# Side-chain replacements in a nanobody modelled against a putative pterin-4-alpha-carbinolamine dehydratase

The target was a bacterial putative pterin-4-alpha-carbinolamine dehydratase, with the sequence: MNRLSPDEITLHMEQIHGWTRQGEALCKTYKLSGFPAAIAFVTQIGFLAEAAGHHPDIDIRYNKVTLTLTTHDAGGLTMKDFALAAAADEAMG

The starting nanobody, numbered sequentially along its chain, was: QVQLQESGGGLVQPGGSLRLSCAASGFSISLYDMGWFRQAPGKEREFVAASIEALNITNYADSVKGRFTISTDNAKNTVYLQMNSLNSGDTAVYYCAATLSLSLTLRRPEDFSYWGQGTQVTVSS

Modelled complex:
């Protein structure tokens, strides 16, 4: 999996919404209606991540879920990070 | 300039196999989601297969599941459709399509931004 160039990152940032770039990672915090909804969302992300073979860092604070995506083996962002970010947005509906 | 060029169509007997190719230029297929559609005479363009390679997700129309396989060769910037166990219902013009949209449900023609010219597949007895 190839590390994306700055131009490629710019292009794909337009395909995801509310994500911020923090160093070599993408980060977004979702606010859910309550803790059960947060757990359900995280469960859905878990299935997508396992199928993709690519896993975000997941932080759950009551009804807030923060996802952090990077490709450690590439030393930066790859298409897996952007595709999973977009899948998370779609899961939120 | 983004271009998609299909090849590999032709006449084939029922039960036969055919491999379609779609050569892309002007962009890297590794940065896009790719799909195949087909259109039989007098019918609307219908979904065949799509690949979200970054997530290891492939989607197939029910009518082709188990018989068709979508794949990519990034080195050749080419997308393939392997078609096995062909029948008369598979006769159509097959189109390659591409999009930057990272949707999990890439099944509709309007989800795709770029299209090839198509290649004819004819299954005849």
């Amino acid at each position: 999996m190839n590390r994306l160039s700055p131009d490629e990152i710019t292009l794909h940032m337009e395909q995801i919404h509310g994500w911020t770039r923090q160093g070599e990672a993408l980060c977004k915090t979702y606010k859910l209606s309550g803790f059960p909804a947060a757990i359900a969302f995280v469960t859905q992300i878990g299935f997508l991540a396992e199928a993709a073979g690519h896993h975000p860092d997941i932080d759950i604070r009551y009804n807030k879920v923060t996802l952090t995506l990077t490709t450690h083996d590439a030393g930066g962002l790859t298409m897996k990070d952007f595709a999973l970010a977009a899948a998370a947005d779609e899961a939120m509906g | 300039q983004v271009q998609l060029q299909e090849s590999g169509g032709g006449l084939v007997q029922p039960g036969g196999s055919l491999r379609l190719s779609c050569a892309a230029s002007g962009f890297s297929i590794s940065l896009y989601d790719m799909g195949w559609f087909r259109q039989a005479p007098g019918k609307e363009r219908e979904f065949v297969a799509a690949s979200i390679e970054a997530l290891n997700i492939t989607n197939y129309a029910d009518s082709v599941k188990g018989r068709f396989t979508i794949s990519t060769d990034n080195a050749k910037n080419t997308v393939y459709l392997q078609m096995n166990s062909l029948n008369s219902g598979d006769t159509a013009v097959y189109y390659c399509a591409a999009t930057l949209s990272l949707s999990l449900t890439l099944r509709r023609p309007e989800d795709f931004s770029y299209w090839g010219q198509g290649t004819q597949v004819t299954v005849s007895s």

All structures and effects on binding described here were computed, and none was tested experimentally.

## p.Leu31Ile and p.Thr105Ile

The candidate with p.Leu31Ile and p.Thr105Ile was predicted to perform worse than the starting design, which remained the reference (the best design so far). In CDR1, Leu31 had rested against target Glu8, His12 and Met79, while Thr105 in CDR3 only grazed target Glu90. The candidate could not be placed reliably on the target, so its contacts offered no explanation.

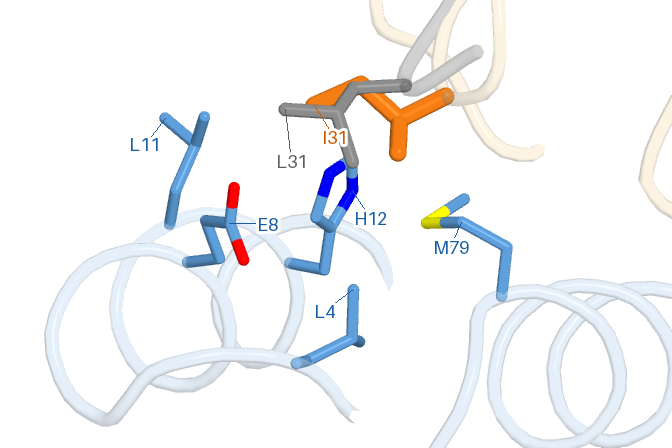
The p.Leu31Ile variant overlaid on the reference pose near target Glu8, His12 and Met79, with the old side chain gray, the new one orange and target residues blue. Dashes in these pictures mark polar contacts in a single prediction; some don't hold up in repeat predictions, and the text doesn't count them.

## p.Leu31Gln and p.Leu104Met

Carrying p.Leu31Gln and p.Leu104Met, the binder outperformed the reference in predicted binding, and both replacements were carried forward. Gln31 only brushed target Asn2, Glu8 and Met79, where leucine had packed. In CDR3, Met104 kept leucine's packing on target Ala87 and Glu90 and its backbone hydrogen bond to Glu90.

Elsewhere, binder Ala54 gained packing on target Lys80, and hydrogen bonds formed from binder Asn56 to the target Ala51 backbone and from the binder Leu100 backbone to target Gln15. Binder Leu55 and Leu100 lost their packing on target Ala52 and Leu11, respectively, and binder Ser103 lost its bond to Glu90. The binder seemed to have settled differently, although neither replacement could be credited alone.

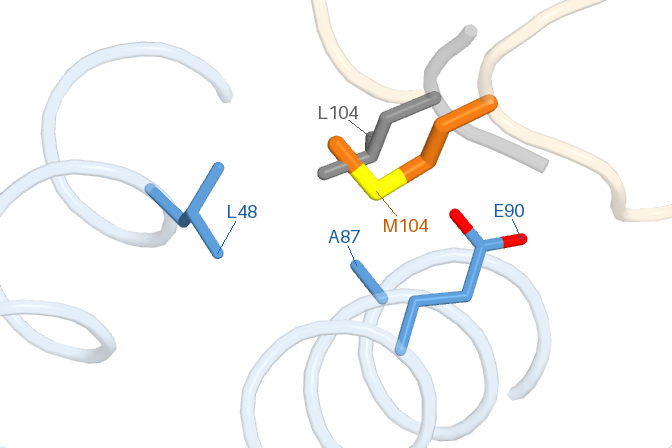
The p.Leu104Met replacement with target Leu48, Ala87 and Glu90.

## p.Ser30Thr and p.Leu100Phe

With p.Ser30Thr and p.Leu100Phe, engagement of the target was expected to be severely impaired. Ser30 in CDR1 had scarcely reached target Met1, whereas Leu100 in CDR3 lay against target His12 and bonded through its backbone to Gln15. No dependable pose emerged to show how the larger side chains fitted.

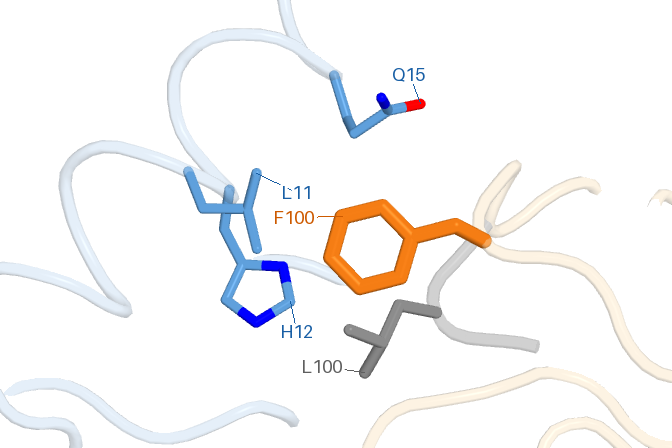
The p.Leu100Phe replacement with target Leu11, His12 and Gln15.

## p.Leu55Ala and p.Met104Val

When p.Leu55Ala and p.Met104Val were evaluated, the prediction was strongly unfavorable. Leu55 in CDR2 had covered target Ala83 and Leu84, and Met104 lay against Ala87 and Glu90 on the same helix. The candidate's placement was uncertain, but shortening both side chains plausibly left this largely nonpolar surface uncovered.

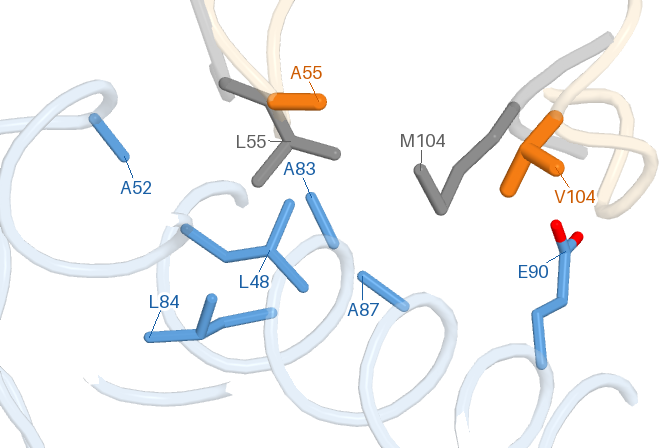
The p.Leu55Ala and p.Met104Val variant overlaid on the reference pose near target Ala83, Leu84, Ala87 and Glu90.

## p.Leu55Phe and p.Ser103Gln

Against the target, the p.Leu55Phe and p.Ser103Gln candidate was predicted to perform far worse than the reference. It enlarged both the side chain covering target Ala83 and Leu84 and a CDR3 serine that lightly touched target Glu90. Crowding was conceivable, but could not be established without a trustworthy pose.

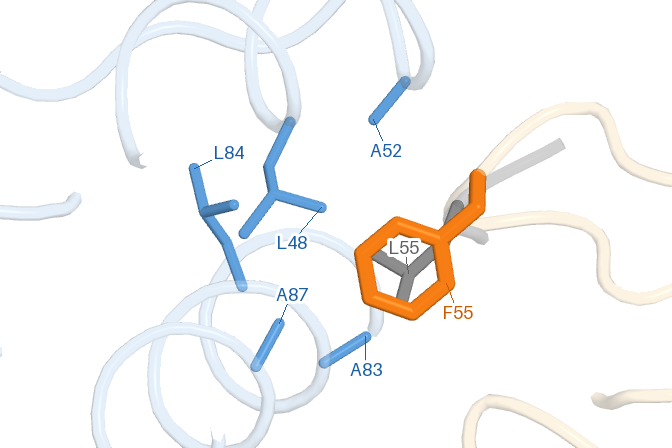
The p.Leu55Phe replacement with target Ala52, Ala83, Leu84 and Ala87.

## p.Ala54Gly and p.Leu100Val

The binder carrying p.Ala54Gly and p.Leu100Val fell far short of the reference in modelled binding and had no well-defined pose. Glycine removed the CDR2 methyl group that had met target Met79 and Lys80, while valine shortened the side chain facing target His12. Lost packing or a looser CDR2 might have contributed.

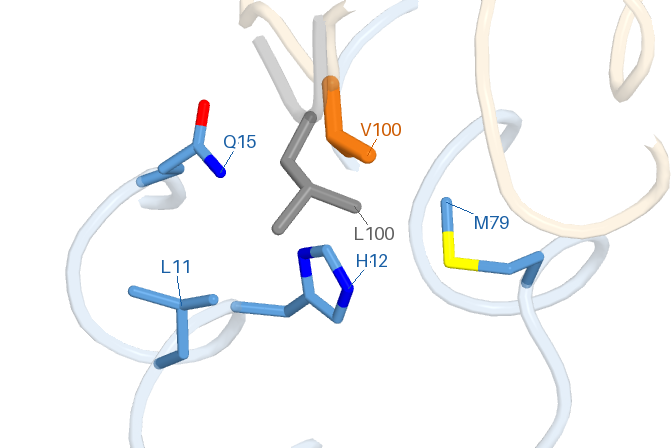
The p.Leu100Val variant overlaid on the reference pose near target Leu11, His12 and Gln15.

## p.Leu55Val and p.Leu100Ile

On taking p.Leu55Val and p.Leu100Ile, the binder was expected to engage the target much more weakly. The leucines had packed on target Ala83 and Leu84, and on His12, respectively. Both substitutes were hydrophobic but branched at the beta carbon, next to the backbone. This suggested that shape mattered, though the pose was too uncertain to confirm it.

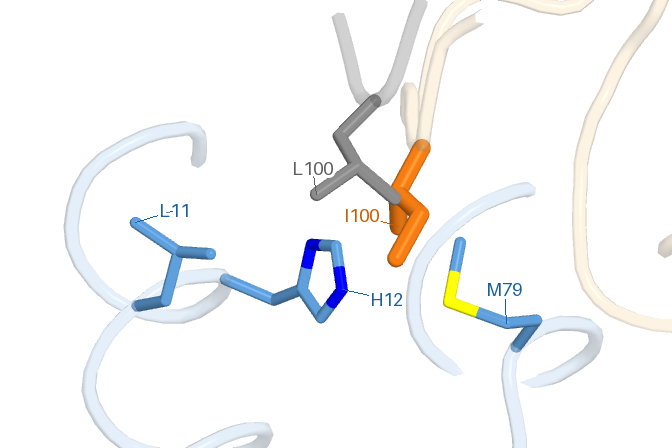
The p.Leu100Ile replacement with target Leu11, His12 and Met79.

## p.Leu100Ile and p.Leu102Ile

For p.Leu100Ile with p.Leu102Ile, the computed effect was strongly unfavorable, and no credible pose was found. In CDR3, Leu102 had packed against target Gln15, Phe82 and Ala86, and the backbones of both leucines had bonded to Gln15. Since isoleucine matches leucine in size, the earlier branch may have disturbed this stretch of the loop.

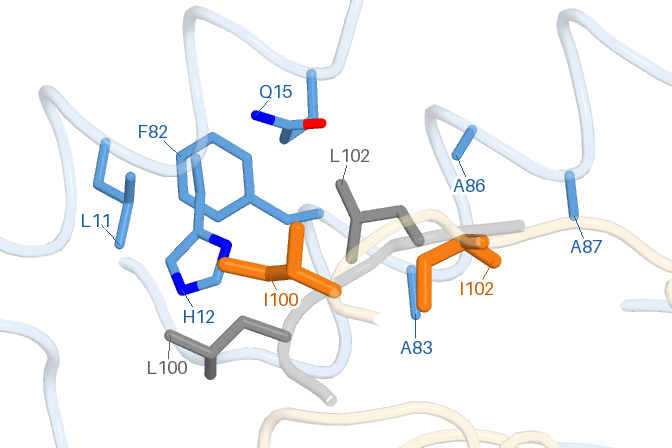
The p.Leu100Ile and p.Leu102Ile replacements with target His12, Gln15, Phe82 and Ala86.

## p.Leu100Ala and p.Met104Leu

The p.Leu100Ala and p.Met104Leu candidate was predicted to perform far worse than the reference, and its orientation was unresolved. Alanine removed most of the side chain that had met target His12. Leucine at binder position 104 had packed on target Ala87 and Glu90 in the starting design, which made the alanine the likelier cause without isolating it.

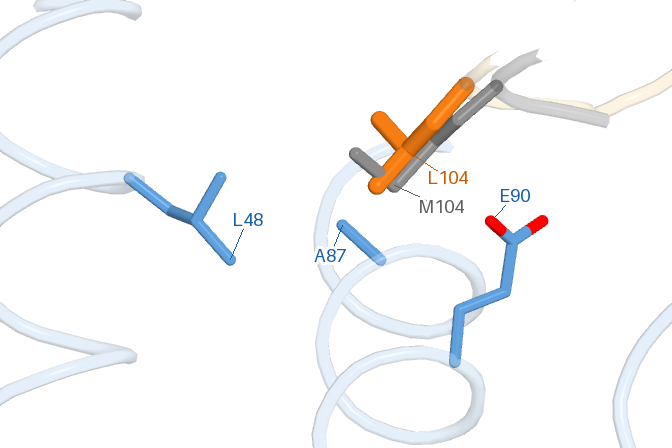
The p.Met104Leu replacement with target Leu48, Ala87 and Glu90.

## p.Leu55Ile and p.Leu102Tyr

Carrying p.Leu55Ile and p.Leu102Tyr, the binder greatly underperformed the reference in predicted binding. Isoleucine reshaped the side chain over target Ala83 and Leu84, and tyrosine brought a bulky, hydroxyl-bearing ring to the site by Phe82 and Ala86. Either might have fitted poorly, but no reliable complex was available to distinguish them.

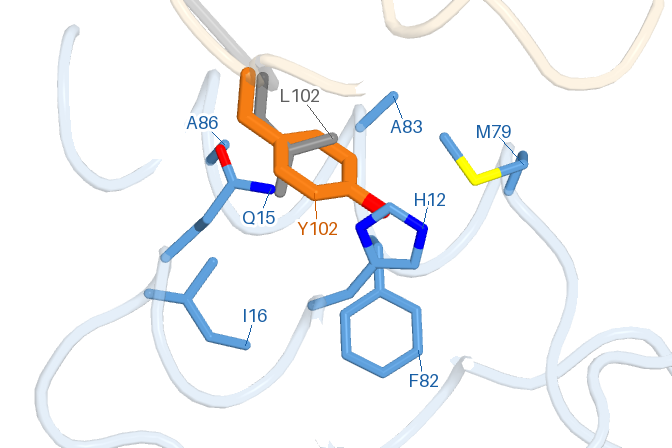
The p.Leu102Tyr variant overlaid on the reference pose near target Gln15, Phe82 and Ala86.

## p.Ser30Tyr and p.Leu100Phe

With p.Ser30Tyr and p.Leu100Phe, engagement was expected to be impaired. Tyr30 packed on target Met79, whereas serine had only skimmed Met1. Phe100 extended leucine's packing on target His12 to Leu11 and Gln15 and kept the backbone bond.

Binder Gln31 and Ser103 gained hydrogen bonds to target Glu8 and Glu90, respectively, but binder Ala54 lost its packing on Lys80 and the binder Leu102 backbone lost its bond to Gln15. The rings may have gained contact at their neighbors' expense.

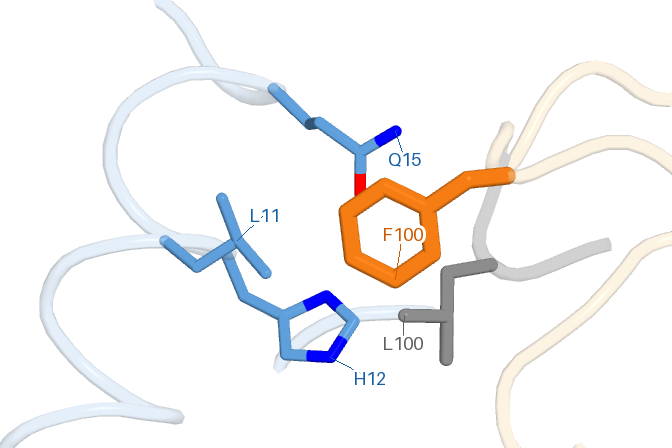
The p.Leu100Phe replacement beside target Leu11, His12 and Gln15.

## p.Leu100Phe and p.Leu102Met

The pairing of p.Leu100Phe and p.Leu102Met was computed to be highly unfavorable. It altered both leucines whose backbones held target Gln15, with a flexible chain replacing the branched one against Phe82 and Ala86. The binder could not be positioned with confidence, leaving the cause open.

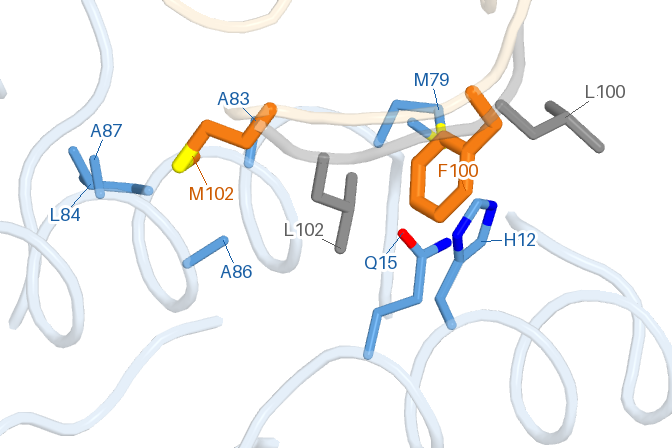
The p.Leu100Phe and p.Leu102Met variant overlaid on the reference pose near target His12, Gln15 and Ala86.

## p.Ser101Arg and p.Phe112Tyr

Against the target, the p.Ser101Arg and p.Phe112Tyr candidate was predicted to perform far better, and it became the reference. Both positions lay in CDR3. Arg101, like the serine, only grazed target Gln15, and neither aromatic residue at position 112 made lasting target contact.

The gains appeared elsewhere: binder Leu55 reached target Ala87, binder Met104 reached target Leu48, and binder Ser103 regained its hydrogen bond to Glu90. The replacements may have favored a better-seated loop, but their own contacts did not explain the result, and their contributions were not separated.

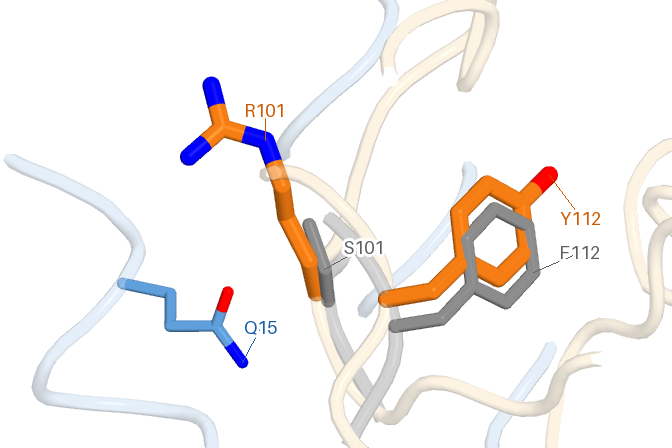
The p.Ser101Arg and p.Phe112Tyr replacements with target Gln15.

## p.Ser28Thr and p.Leu100Phe

The binder carrying p.Ser28Thr and p.Leu100Phe underperformed the new reference in modelled binding. Position 28 in CDR1 made no persistent contact in either form. Leu100 now held the target mainly by its backbone bond to Gln15, which Phe100 kept while adding packing on target Leu11. These contacts did not account for the decline.

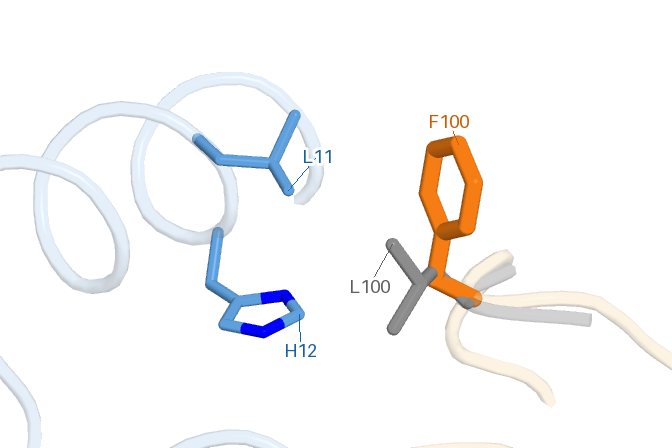
The p.Leu100Phe replacement with target Leu11 and His12.

## p.Ser30Thr and p.Leu100Phe with Arg101 and Tyr112

In this background, p.Ser30Thr and p.Leu100Phe were expected to impair engagement. Thr30 brushed target Met1 and Met79, where serine had made no steady contact. Phe100 added packing on target Leu11 and His12 and kept the Gln15 bond, but binder Leu55 lost contact with target Ala87. Accommodating the new side chains may have shifted the binder slightly.

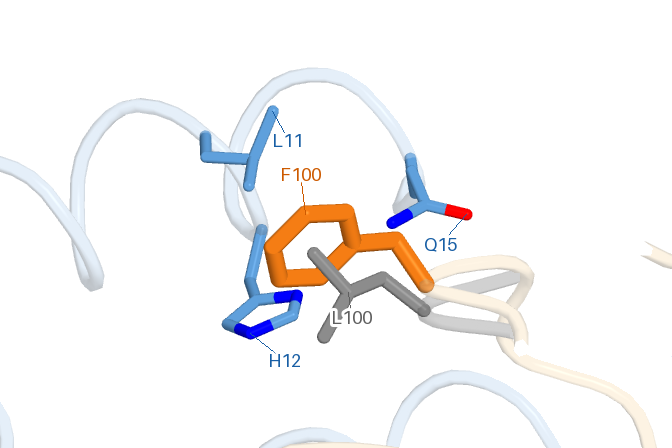
The p.Leu100Phe replacement near target Leu11, His12 and Gln15.

## p.Leu100Phe and p.Ser103Gly

For p.Leu100Phe with p.Ser103Gly, the prediction was strongly unfavorable. Phe100 again added packing on target Leu11 and His12 while keeping the Gln15 bond. Gly103, lacking serine's hydroxyl, lost the hydrogen bond to target Glu90 and barely met that residue. The lost bond may have compounded a cost of the phenylalanine.

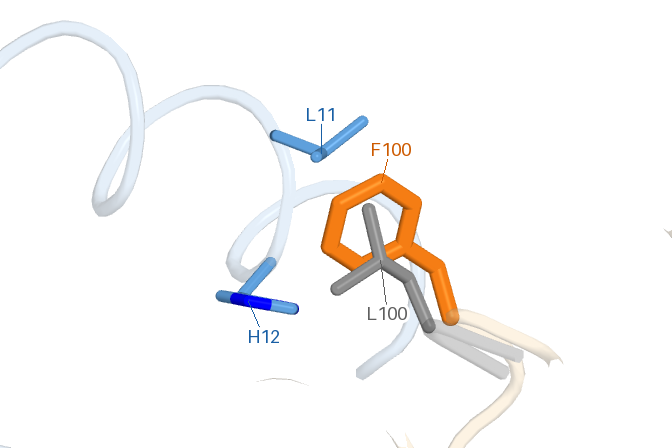
The p.Leu100Phe replacement beside target Leu11 and His12.

## p.Ile57Arg and p.Ser103Gly

The p.Ile57Arg and p.Ser103Gly candidate was predicted to perform on par with the reference, which was retained. Arg57 in CDR2 lightly touched target Leu48, where isoleucine had made no stable contact, and binder Asn56 gained packing on target Ala52. Gly103 again gave up the bond to Glu90. Either that bond was dispensable here or the CDR2 changes offset its loss.

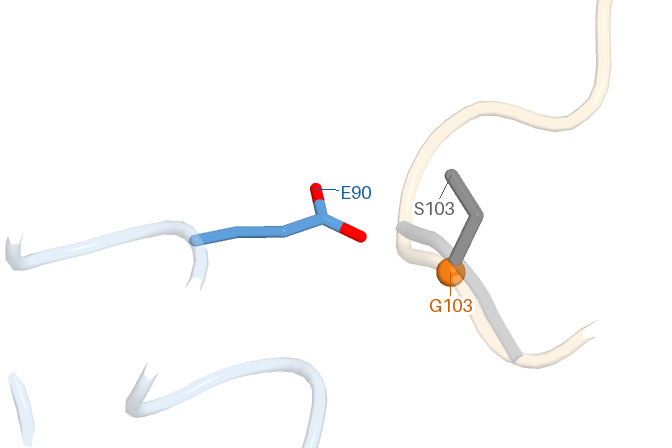
The p.Ser103Gly replacement with target Glu90.

## p.Gln31Trp and p.Ser103His

Carrying p.Gln31Trp and p.Ser103His, the binder fell far below the reference in predicted binding. In the reference, Gln31 and Ser103 formed hydrogen bonds to target Glu8 and Glu90, respectively. Rigid rings may have been unable to reproduce these bonds, although no convincing pose was obtained.

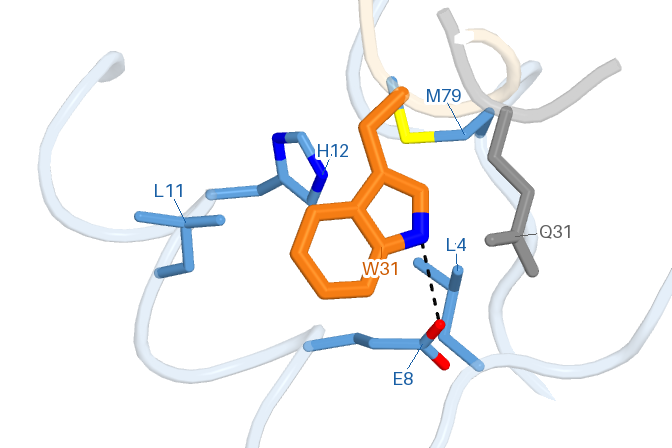
The p.Gln31Trp replacement with target Glu8, His12 and Met79.

## p.Leu102Phe and p.Met104Val

With p.Leu102Phe and p.Met104Val, engagement was expected to be greatly impaired, although both backbone hydrogen bonds survived. Phe102 kept packing on target Gln15 and Phe82 but exchanged Ala86 for His12, Met79 and Ala83. Val104 still met target Ala87 but no longer packed on Leu48 or Glu90, and binder Leu55 also lost Ala87. The ring's wider contact apparently could not make up for the thinner packing around Ala87.

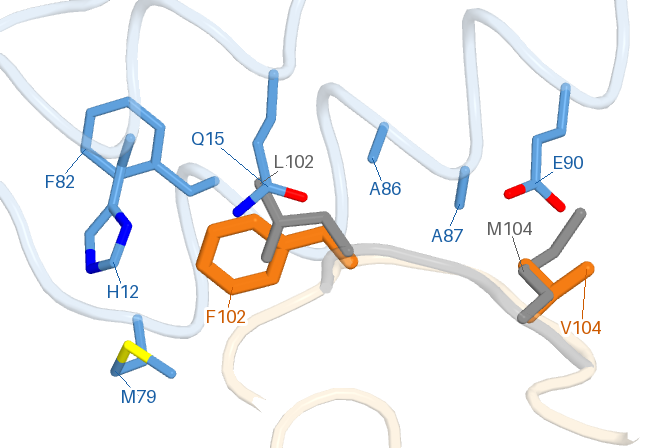
The p.Leu102Phe and p.Met104Val replacements with target Gln15, Phe82, Ala86, Ala87 and Glu90.

## The final design

The best design overall carried p.Leu31Gln, p.Ser101Arg, p.Leu104Met and p.Phe112Tyr. It was predicted to bind far better than the starting nanobody, with moderate confidence in the modelled interface.

Its sequence was: QVQLQESGGGLVQPGGSLRLSCAASGFSISQYDMGWFRQAPGKEREFVAASIEALNITNYADSVKGRFTISTDNAKNTVYLQMNSLNSGDTAVYYCAATLRLSMTLRRPEDYSYWGQGTQVTVSS

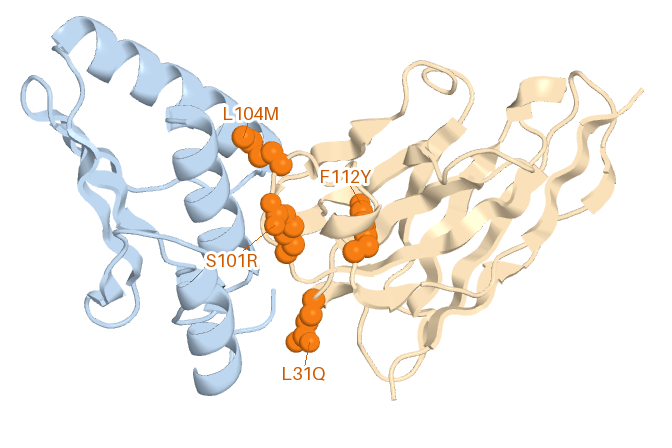
The final complex, with the target pale blue, the binder pale orange and side chains differing from the start as orange spheres.

## What the predictions favored against this target

The predictions favored aliphatic side chains of moderate length along the target helix running from Met79 to Glu90, whose alanines offered a shallow, nonpolar surface. Binder Leu55 covered Ala83, Leu84 and Ala87, Leu102 covered Phe82 and Ala86, and Met104 spanned Leu48, Ala87 and Glu90. The small binder Ala54 rested on target Lys80.

Hydrogen bonds framed this packing. The backbones of binder Leu100 and Leu102 held target Gln15, and that of Met104 held Glu90. Binder Gln31 paired with target Glu8, Asn56 with the Ala51 backbone, and Ser103 with Glu90, although this last bond was lost without predicted cost in one candidate. Binder Arg101 and Tyr112 were favored as a pair despite little direct contact.

Because replacements came in pairs, the cautions applied to combinations. Every candidate that shortened, beta-branched or made aromatic the side chain at binder position 55, 100, 102 or 104 was predicted to bind less well, as were those with glycine at 54 or larger residues at 103. Phenylalanine at 100 added packing wherever a pose could be assessed, yet was disfavored with every partner tried. The models thus favored keeping the leucines at 55, 100 and 102 and the methionine at 104 over adding bulk to gain contact.